Side-chain replacements in a minibinder against an AhpD family protein

A glutamate near the end of a helix, just ahead of a glycine-threonine-proline loop, marks the site examined here on the alkylhydroperoxidase AhpD family core domain protein from Erysipelotrichales. All structures and effects on binding are computed, and none has been tested experimentally.

Target sequence: MNRIEKAKQMEKAHFPKVSFLQEDPEMQQIMKLHLFADVYGHGTLDFTMREYITLAVMAANNAEELITDHVKALLETGTPPQLILEVIYQIIPYAGLLKAHQALNYVHQALQELTNPEEPEIGSTVTEETRFQKGFDAQCSVFSQDAIQGGHDAAAIDLKHMQRYLSAHCFGDFYTRKGLDMRQRELLTFCTIASLGGCENQLRAHAKANLQAGNTRATLIEAITQCQPYIGFPRTLNAIQIIEEVSTTQ

Starting binder sequence: DDELDRQIDALEQQIEDVEAEIQDLQFQLFAAAANDDEEAAKKLRKQARKNYKRLTQLQQQFQELREQRFRQRGGQSSDSGDGPFII

Predicted structure:
Amino acid sequence: MNRIEKAKQMEKAHFPKVSFLQEDPEMQQIMKLHLFADVYGHGTLDFTMREYITLAVMAANNAEELITDHVKALLETGTPPQLILEVIYQIIPYAGLLKAHQALNYVHQALQELTNPEEPEIGSTVTEETRFQKGFDAQCSVFSQDAIQGGHDAAAIDLKHMQRYLSAHCFGDFYTRKGLDMRQRELLTFCTIASLGGCENQLRAHAKANLQAGNTRATLIEAITQCQPYIGFPRTLNAIQIIEEVSTTQ
Amino acid sequence: DDELDRQIDALEQQIEDVEAEIQDLQFQLFAAAANDDEEAAKKLRKQARKNYKRLTQLQQQFQELREQRFRQRGGQSSDSGDGPFII
Repeated sequence: MNRIEKAKQMEKAHFPKVSFLQEDPEMQQIMKLHLFADVYGHGTLDFTMREYITLAVMAANNAEELITDHVKALLETGTPPQLILEVIYQIIPYAGLLKAHQALNYVHQALQELTNPEEPEIGSTVTEETRFQKGFDAQCSVFSQDAIQGGHDAAAIDLKHMQRYLSAHCFGDFYTRKGLDMRQRELLTFCTIASLGGCENQLRAHAKANLQAGNTRATLIEAITQCQPYIGFPRTLNAIQIIEEVSTTQ
Repeated sequence: DDELDRQIDALEQQIEDVEAEIQDLQFQLFAAAANDDEEAAKKLRKQARKNYKRLTQLQQQFQELREQRFRQRGGQSSDSGDGPFII
């Protein structure tokens, strides 16, 4: 099957609506061929995870008008709305509340158009009393306990609050939530950080955390390939360099 | 505790089985879309939704048992050396 036929098949099967570049039909065709044939046609990463990655990157980059196309594509796979929300929630500690809030407005708008109102299940598994320790334990599952504890022990008195927020909030309030597992949360986190740019230390740490969580070099390369049309080649190639660095020194 | 390890292994297998079933349903959804069979697609989406609910329940149980095992084993660590903030 040639590139044109692959792209048409992918679009027909998965994307009821494609909203980008409507006023630029020549460029739209170029991007559809690259996106639906090259990017979606590369590797073995399943369609649902590709859409989760795409939503996270779009939210982190303020591409809100395109979010609804991908929410609809996910709903066509039978993906529960709660999992779509969890993808956007996961970016909050890394991209910030404002980007996530903006993206969630479009996600909720799309969900209201397509579903009967049902109250989502509560996703939290922590309480005020447990969030720190459960967050600390989640950190230790993908980083070393010595490194996490060492960070807490070494933090200056005026920075101890920030160290506590990493354990209790970043991990305790988010990584412990139902729906997405640690491998999915780490893969989304890696792609979110890569899309921000200028976060190489954090990107390197999360590349290692992905490997510890059970994702492979191949999965990381496939995930960043999925990001490429949205973040451009420079950030993609920087992320690839980091993947190579951590996967060859293991 | 060997029983905890067996429970974790059993949950992991059940998770893999449900994940495989979801992938099969997604393949069938792809085929239904290619044949313009919306009635089949609606049934398959409903089946996928039920399997996602099952998967979430299994993942929650798996995570709870893994946390229990981690605490019983004293939270072993193998690496250090990064800066004080790991996000």

The 87-residue binder has two helices and a loop tail. Each round makes replacements in the parent, the best design so far.

Round 1. With Y52A+I86M, the binder is predicted to underperform the parent. The replacements remove an aromatic ring from helix 2 and put a more flexible hydrophobic side chain in the tail. Neither design docks reliably, so contacts cannot explain the decline, and the pair is dropped.

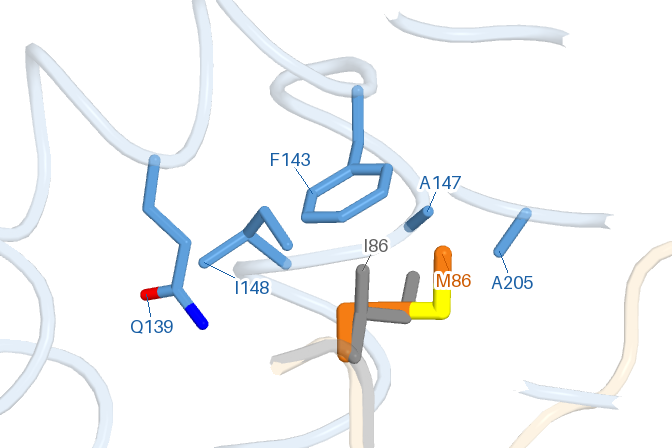
I86M with target Gln139, Phe143 and Ile148, showing the old side chain in gray, the new one in orange and target residues in blue. In every panel, a dashed line is a polar contact in that particular model; the text counts only contacts that most of the models share.

Round 2. Versus the parent, R71L+S78E is predicted to be about as good a binder. Removing a positive charge from helix 2 and adding a negative one to the tail leaves the binding mode unresolved. The parent stays.

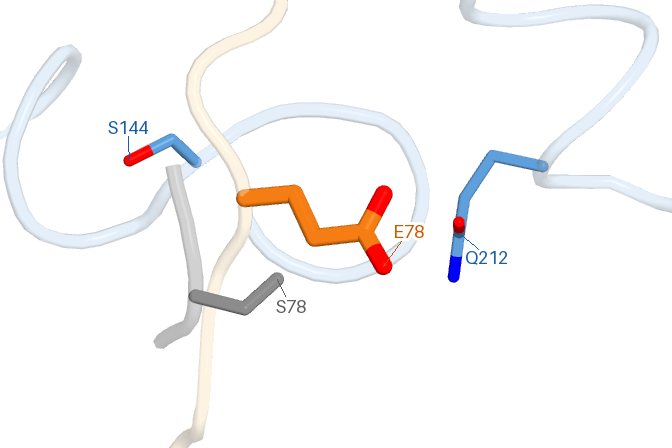
S78E with target Ser144 and Gln212.

Round 3. Computed binding for Q60E+S80P is worse than that of the parent. Helix 2 gains an acid and the tail a rigid proline, but without a dependable placement on the target the cause is unclear. Neither is kept.

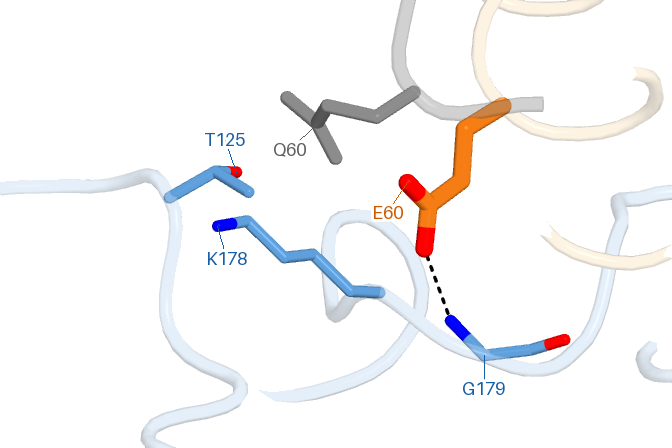
Q60E with target Thr125, Lys178 and Gly179.

Round 4. Following E19N+L29T, the binder is expected to hold the target less tightly. Helix 1 exchanges an acid and a hydrophobic residue for smaller, neutral polar ones. The complex remains too uncertain to interpret, and both are discarded.

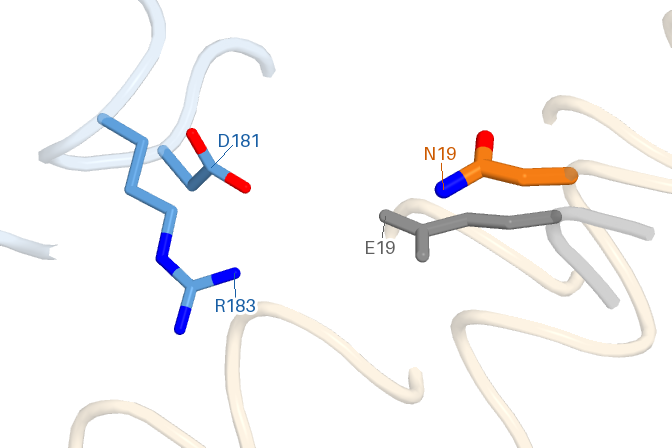
E19N with target Asp181 and Arg183.

Round 5. Against the parent, F30Y+F70R loses on predicted binding. One phenylalanine gains a hydroxyl and the other gives way to a positive charge. No trustworthy contacts show which matters, and the parent is unchanged.

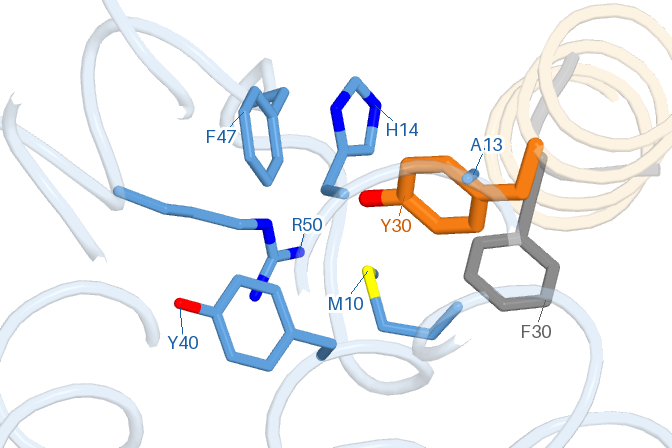
F30Y with target Ala13, His14 and Phe47, with the old binder overlaid on the new pose.

Round 6. With D79G+D82A, the binder is predicted to track the parent closely. The tail loses two acids: the new Gly79 only grazes target Asp146, and Ala82 finds no lasting partner. Such marginal contact fits the neutral result, and the pair is not adopted.

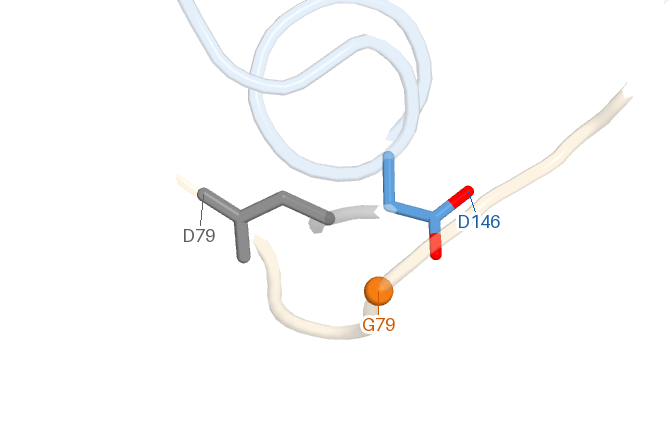
D79G with target Asp146, with the old binder overlaid on the new pose.

Round 7. Versus the parent, R49K+F70Y is modelled as the weaker binder. Both replacements are conservative, preserving a positive charge and an aromatic ring, and the uncertain docking offers no explanation. The starting design remains the parent.

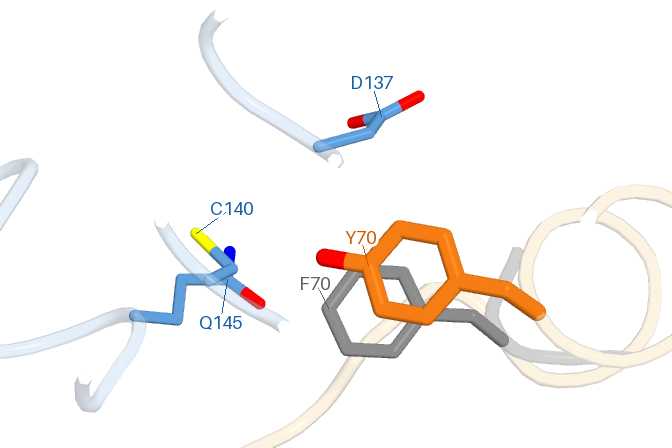
F70Y with target Asp137, Cys140 and Gln145.

Round 8. Computed binding for A33R+F85P is far better than that of the parent. The binder now has a defined placement. Its Arg33, on helix 1, lies against target Ala13 and Glu76, forming a hydrogen bond to the Ala13 backbone and a salt bridge with Glu76. Arginine's reach and charged, hydrogen-donating tip suit this link between two target helices. Pro85 in the tail makes no persistent contact, so Arg33 is the likelier cause, although it is not tested alone. Both are carried forward.

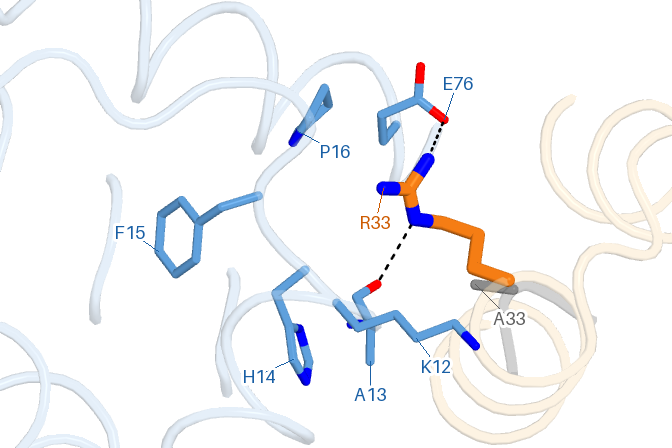
A33R with target Lys12, Ala13, His14 and Glu76.

Round 9. Following R33I+G75Q, the binder is expected to bind less tightly. Ile33 only brushes target Ala13 and Glu76, and its nonpolar side chain can supply neither the hydrogen bond nor the salt bridge. Gln75 lacks even the glycine's faint contact with target Gln145. Binder Arg45 gains a hydrogen bond to the Glu76 backbone, but Ala34 loses its backbone hydrogen bond to target Lys12, and Phe70 leaves target Asp137. The missing arginine plausibly accounts for the decline, and the parent stays.

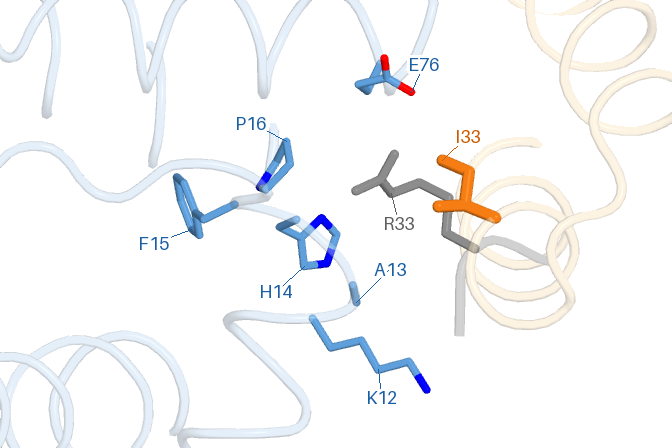
R33I with target Lys12, Ala13 and Glu76.

Round 10. Against the parent, D36K+P84L loses heavily on predicted binding. Asp36, in the loop between the binder's helices, forms a salt bridge with target Lys12 in the parent, whereas Pro84 has no stable contact. The variant no longer docks reliably. Charge reversal probably turns attraction to Lys12 into repulsion, though the tail replacement may contribute. Both are rejected.

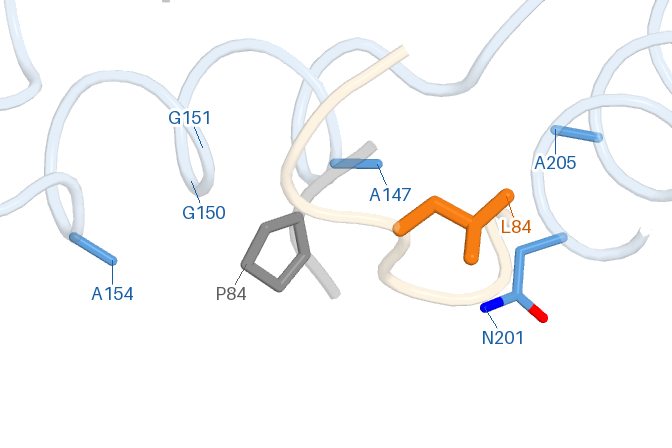
P84L with target Ala147, Ala154, Asn201 and Ala205.

Round 11. With E12G+Q60L, the binder is expected to perform much like the parent. Binder position 12 stays off the interface, and Leu60 rests against target Lys178 as the glutamine does, suggesting that this contact needs no amide. A new salt bridge between binder Arg71 and target Asp137 brings no evident net benefit. The parent is retained.

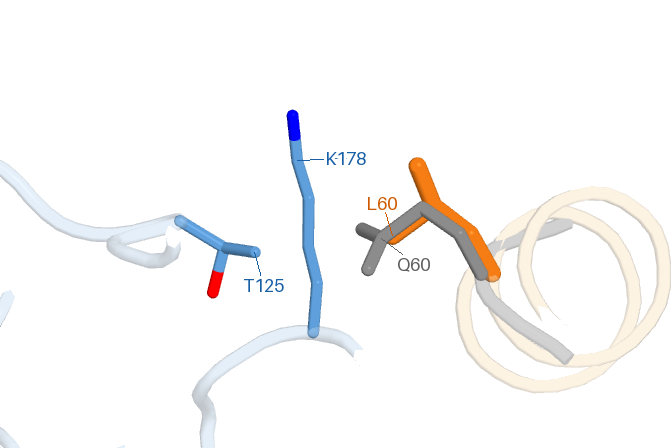
Q60L with target Thr125 and Lys178.

Round 12. Versus the parent, R49H+G74V is predicted to be the stronger binder. On helix 2, Arg49 touches target Pro80 and forms a salt bridge with target Glu118. His49 hydrogen-bonds to Glu118 instead and covers Gly78 as well as Pro80, so a compact ring may fit this target loop better. Val74 makes no consistent contact. The binder also shifts: its Gln26 gains a hydrogen bond to the backbone of target Thr77, Phe30 moves from target Phe47 to Gln9 and Ala13, and Phe70 leaves target Asp137. The gain cannot be assigned to one replacement, and both enter the parent.

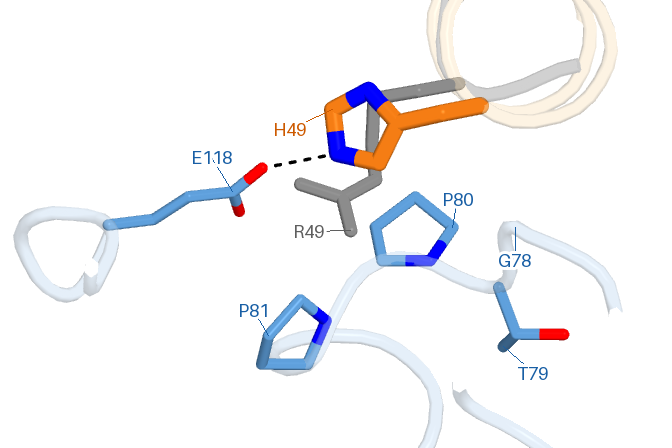
R49H with target Gly78, Pro80 and Glu118.

Round 13. Computed binding for Y52F+T56I+G81I is better than that of the parent. On helix 2, Phe52 trades the tyrosine's hydrogen bond to target Thr48 for packing against it, while still covering target Gly78, Thr79, Pro80 and Leu83. Ile56 settles against target Leu83 and Gly179, which threonine hardly reaches, and Ile81 in the tail remains unengaged. The binder shifts again: Gln26 gains a hydrogen bond to target Thr48, Phe30 exchanges target Gln9 for Phe47 and Thr77, and Lys53 loses a salt bridge with target Glu121. More nonpolar coverage around Leu83 is a reasonable explanation, though no replacement is isolated. All three are kept.

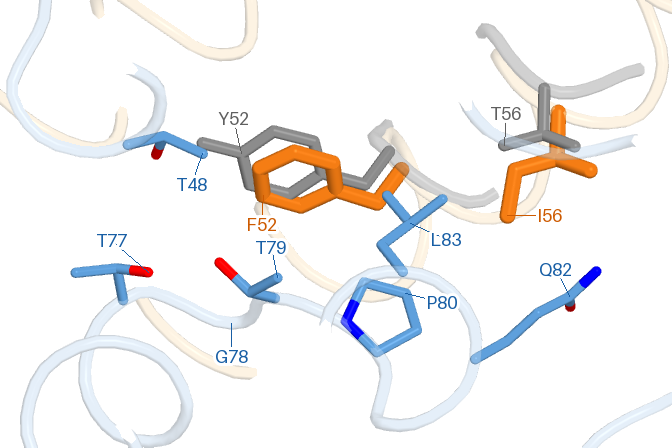
Y52F+T56I with target Thr48, Gly78, Thr79, Pro80 and Leu83.

Round 14. Following R33S+K53A+P85H, the binder is expected to bind far less tightly. In this parent, Arg33 engages both the side chain and the backbone of target Glu76, whereas Ser33 touches only target Ala13. Ala53 gives up the lysine's packing against target Pro80 and its salt bridge with Glu118, and binder His49 also loses its hydrogen bond to Glu118. Position 85 stays out of steady contact. Binder Phe30 slides from target Phe47 and Thr77 to Gln9 and Met10, and Gln59 gains a hydrogen bond to target Asp181. Releasing both target glutamates at once probably explains the size of the loss, and the variant is discarded.

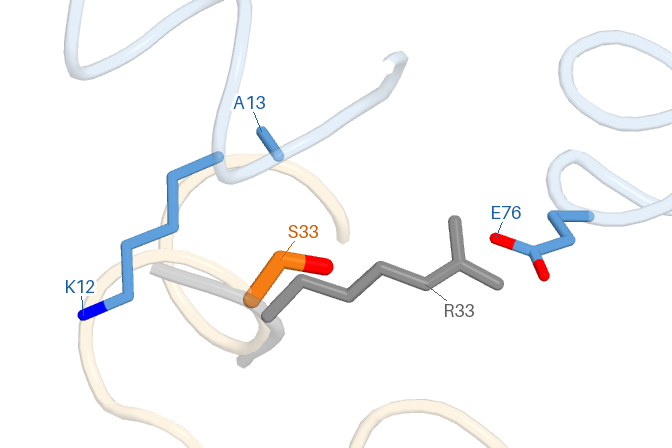
R33S with target Lys12, Ala13 and Glu76.

Round 15. Against the parent, R45H+Q60E loses on predicted binding. His45, on helix 2, still touches target Glu76 and adds contact with Gly78 and a hydrogen bond to the Leu75 backbone, but lacks the arginine's salt bridge with Glu76. Glu60 stays against target Lys178 and adds a salt bridge to it, while binder Ala34 loses its hydrogen bond to target Lys12. The lost interactions may outweigh the new ones. However, Q60E also accompanies the decline in round 3 and could carry its own cost. The parent stands.

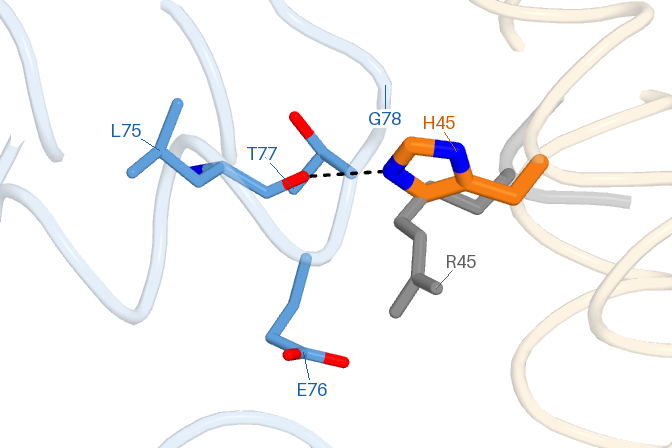
R45H with target Leu75, Glu76, Thr77 and Gly78.

The best design comes from round 13 and carries A33R+R49H+Y52F+T56I+G74V+G81I+F85P. It is predicted to bind far better than the starting design, through a confidently modelled interface.

Final binder sequence: DDELDRQIDALEQQIEDVEAEIQDLQFQLFAARANDDEEAAKKLRKQAHKNFKRLIQLQQQFQELREQRFRQRVGQSSDSIDGPPII

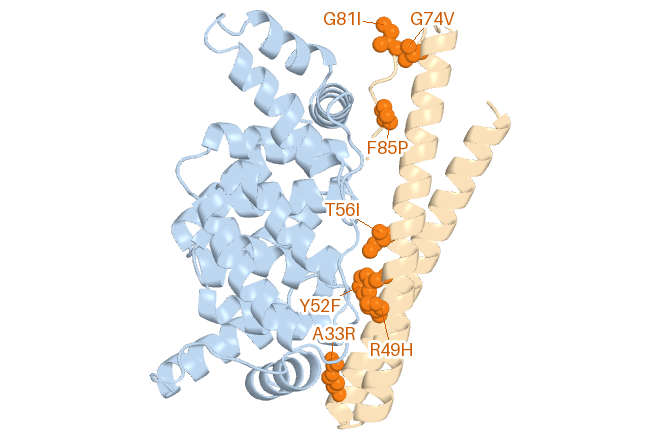
The final complex, with the target in pale blue, the binder in pale orange and side chains that differ from the start as orange spheres.

The predictions favor complementary charges around a nonpolar center. Long, positive side chains suit the target's glutamates, with binder Arg33 and Arg45 facing Glu76, and Lys53, supported by the hydrogen-bonding ring of His49, facing Glu118. An acid at binder position 36 and the backbone of Ala34 hold target Lys12. In the center, the models favor aromatic Phe52 over the target's Gly78 to Pro80 loop and hydrophobic Ile56 against Leu83. On helix 1, Leu29 and Phe30 cover target Thr77, with Phe30 extending to Ala13, His14 and Phe47, while the amide of Gln26 hydrogen-bonds to target Thr48 and Thr77.

Although replacements are only compared in combination, the predictions argue against short or uncharged side chains at binder positions 33, 45 and 53, and against a positive charge at 36. The tail makes no steady contact in the final model, so the favored interface rests on the two helices and the loop between them.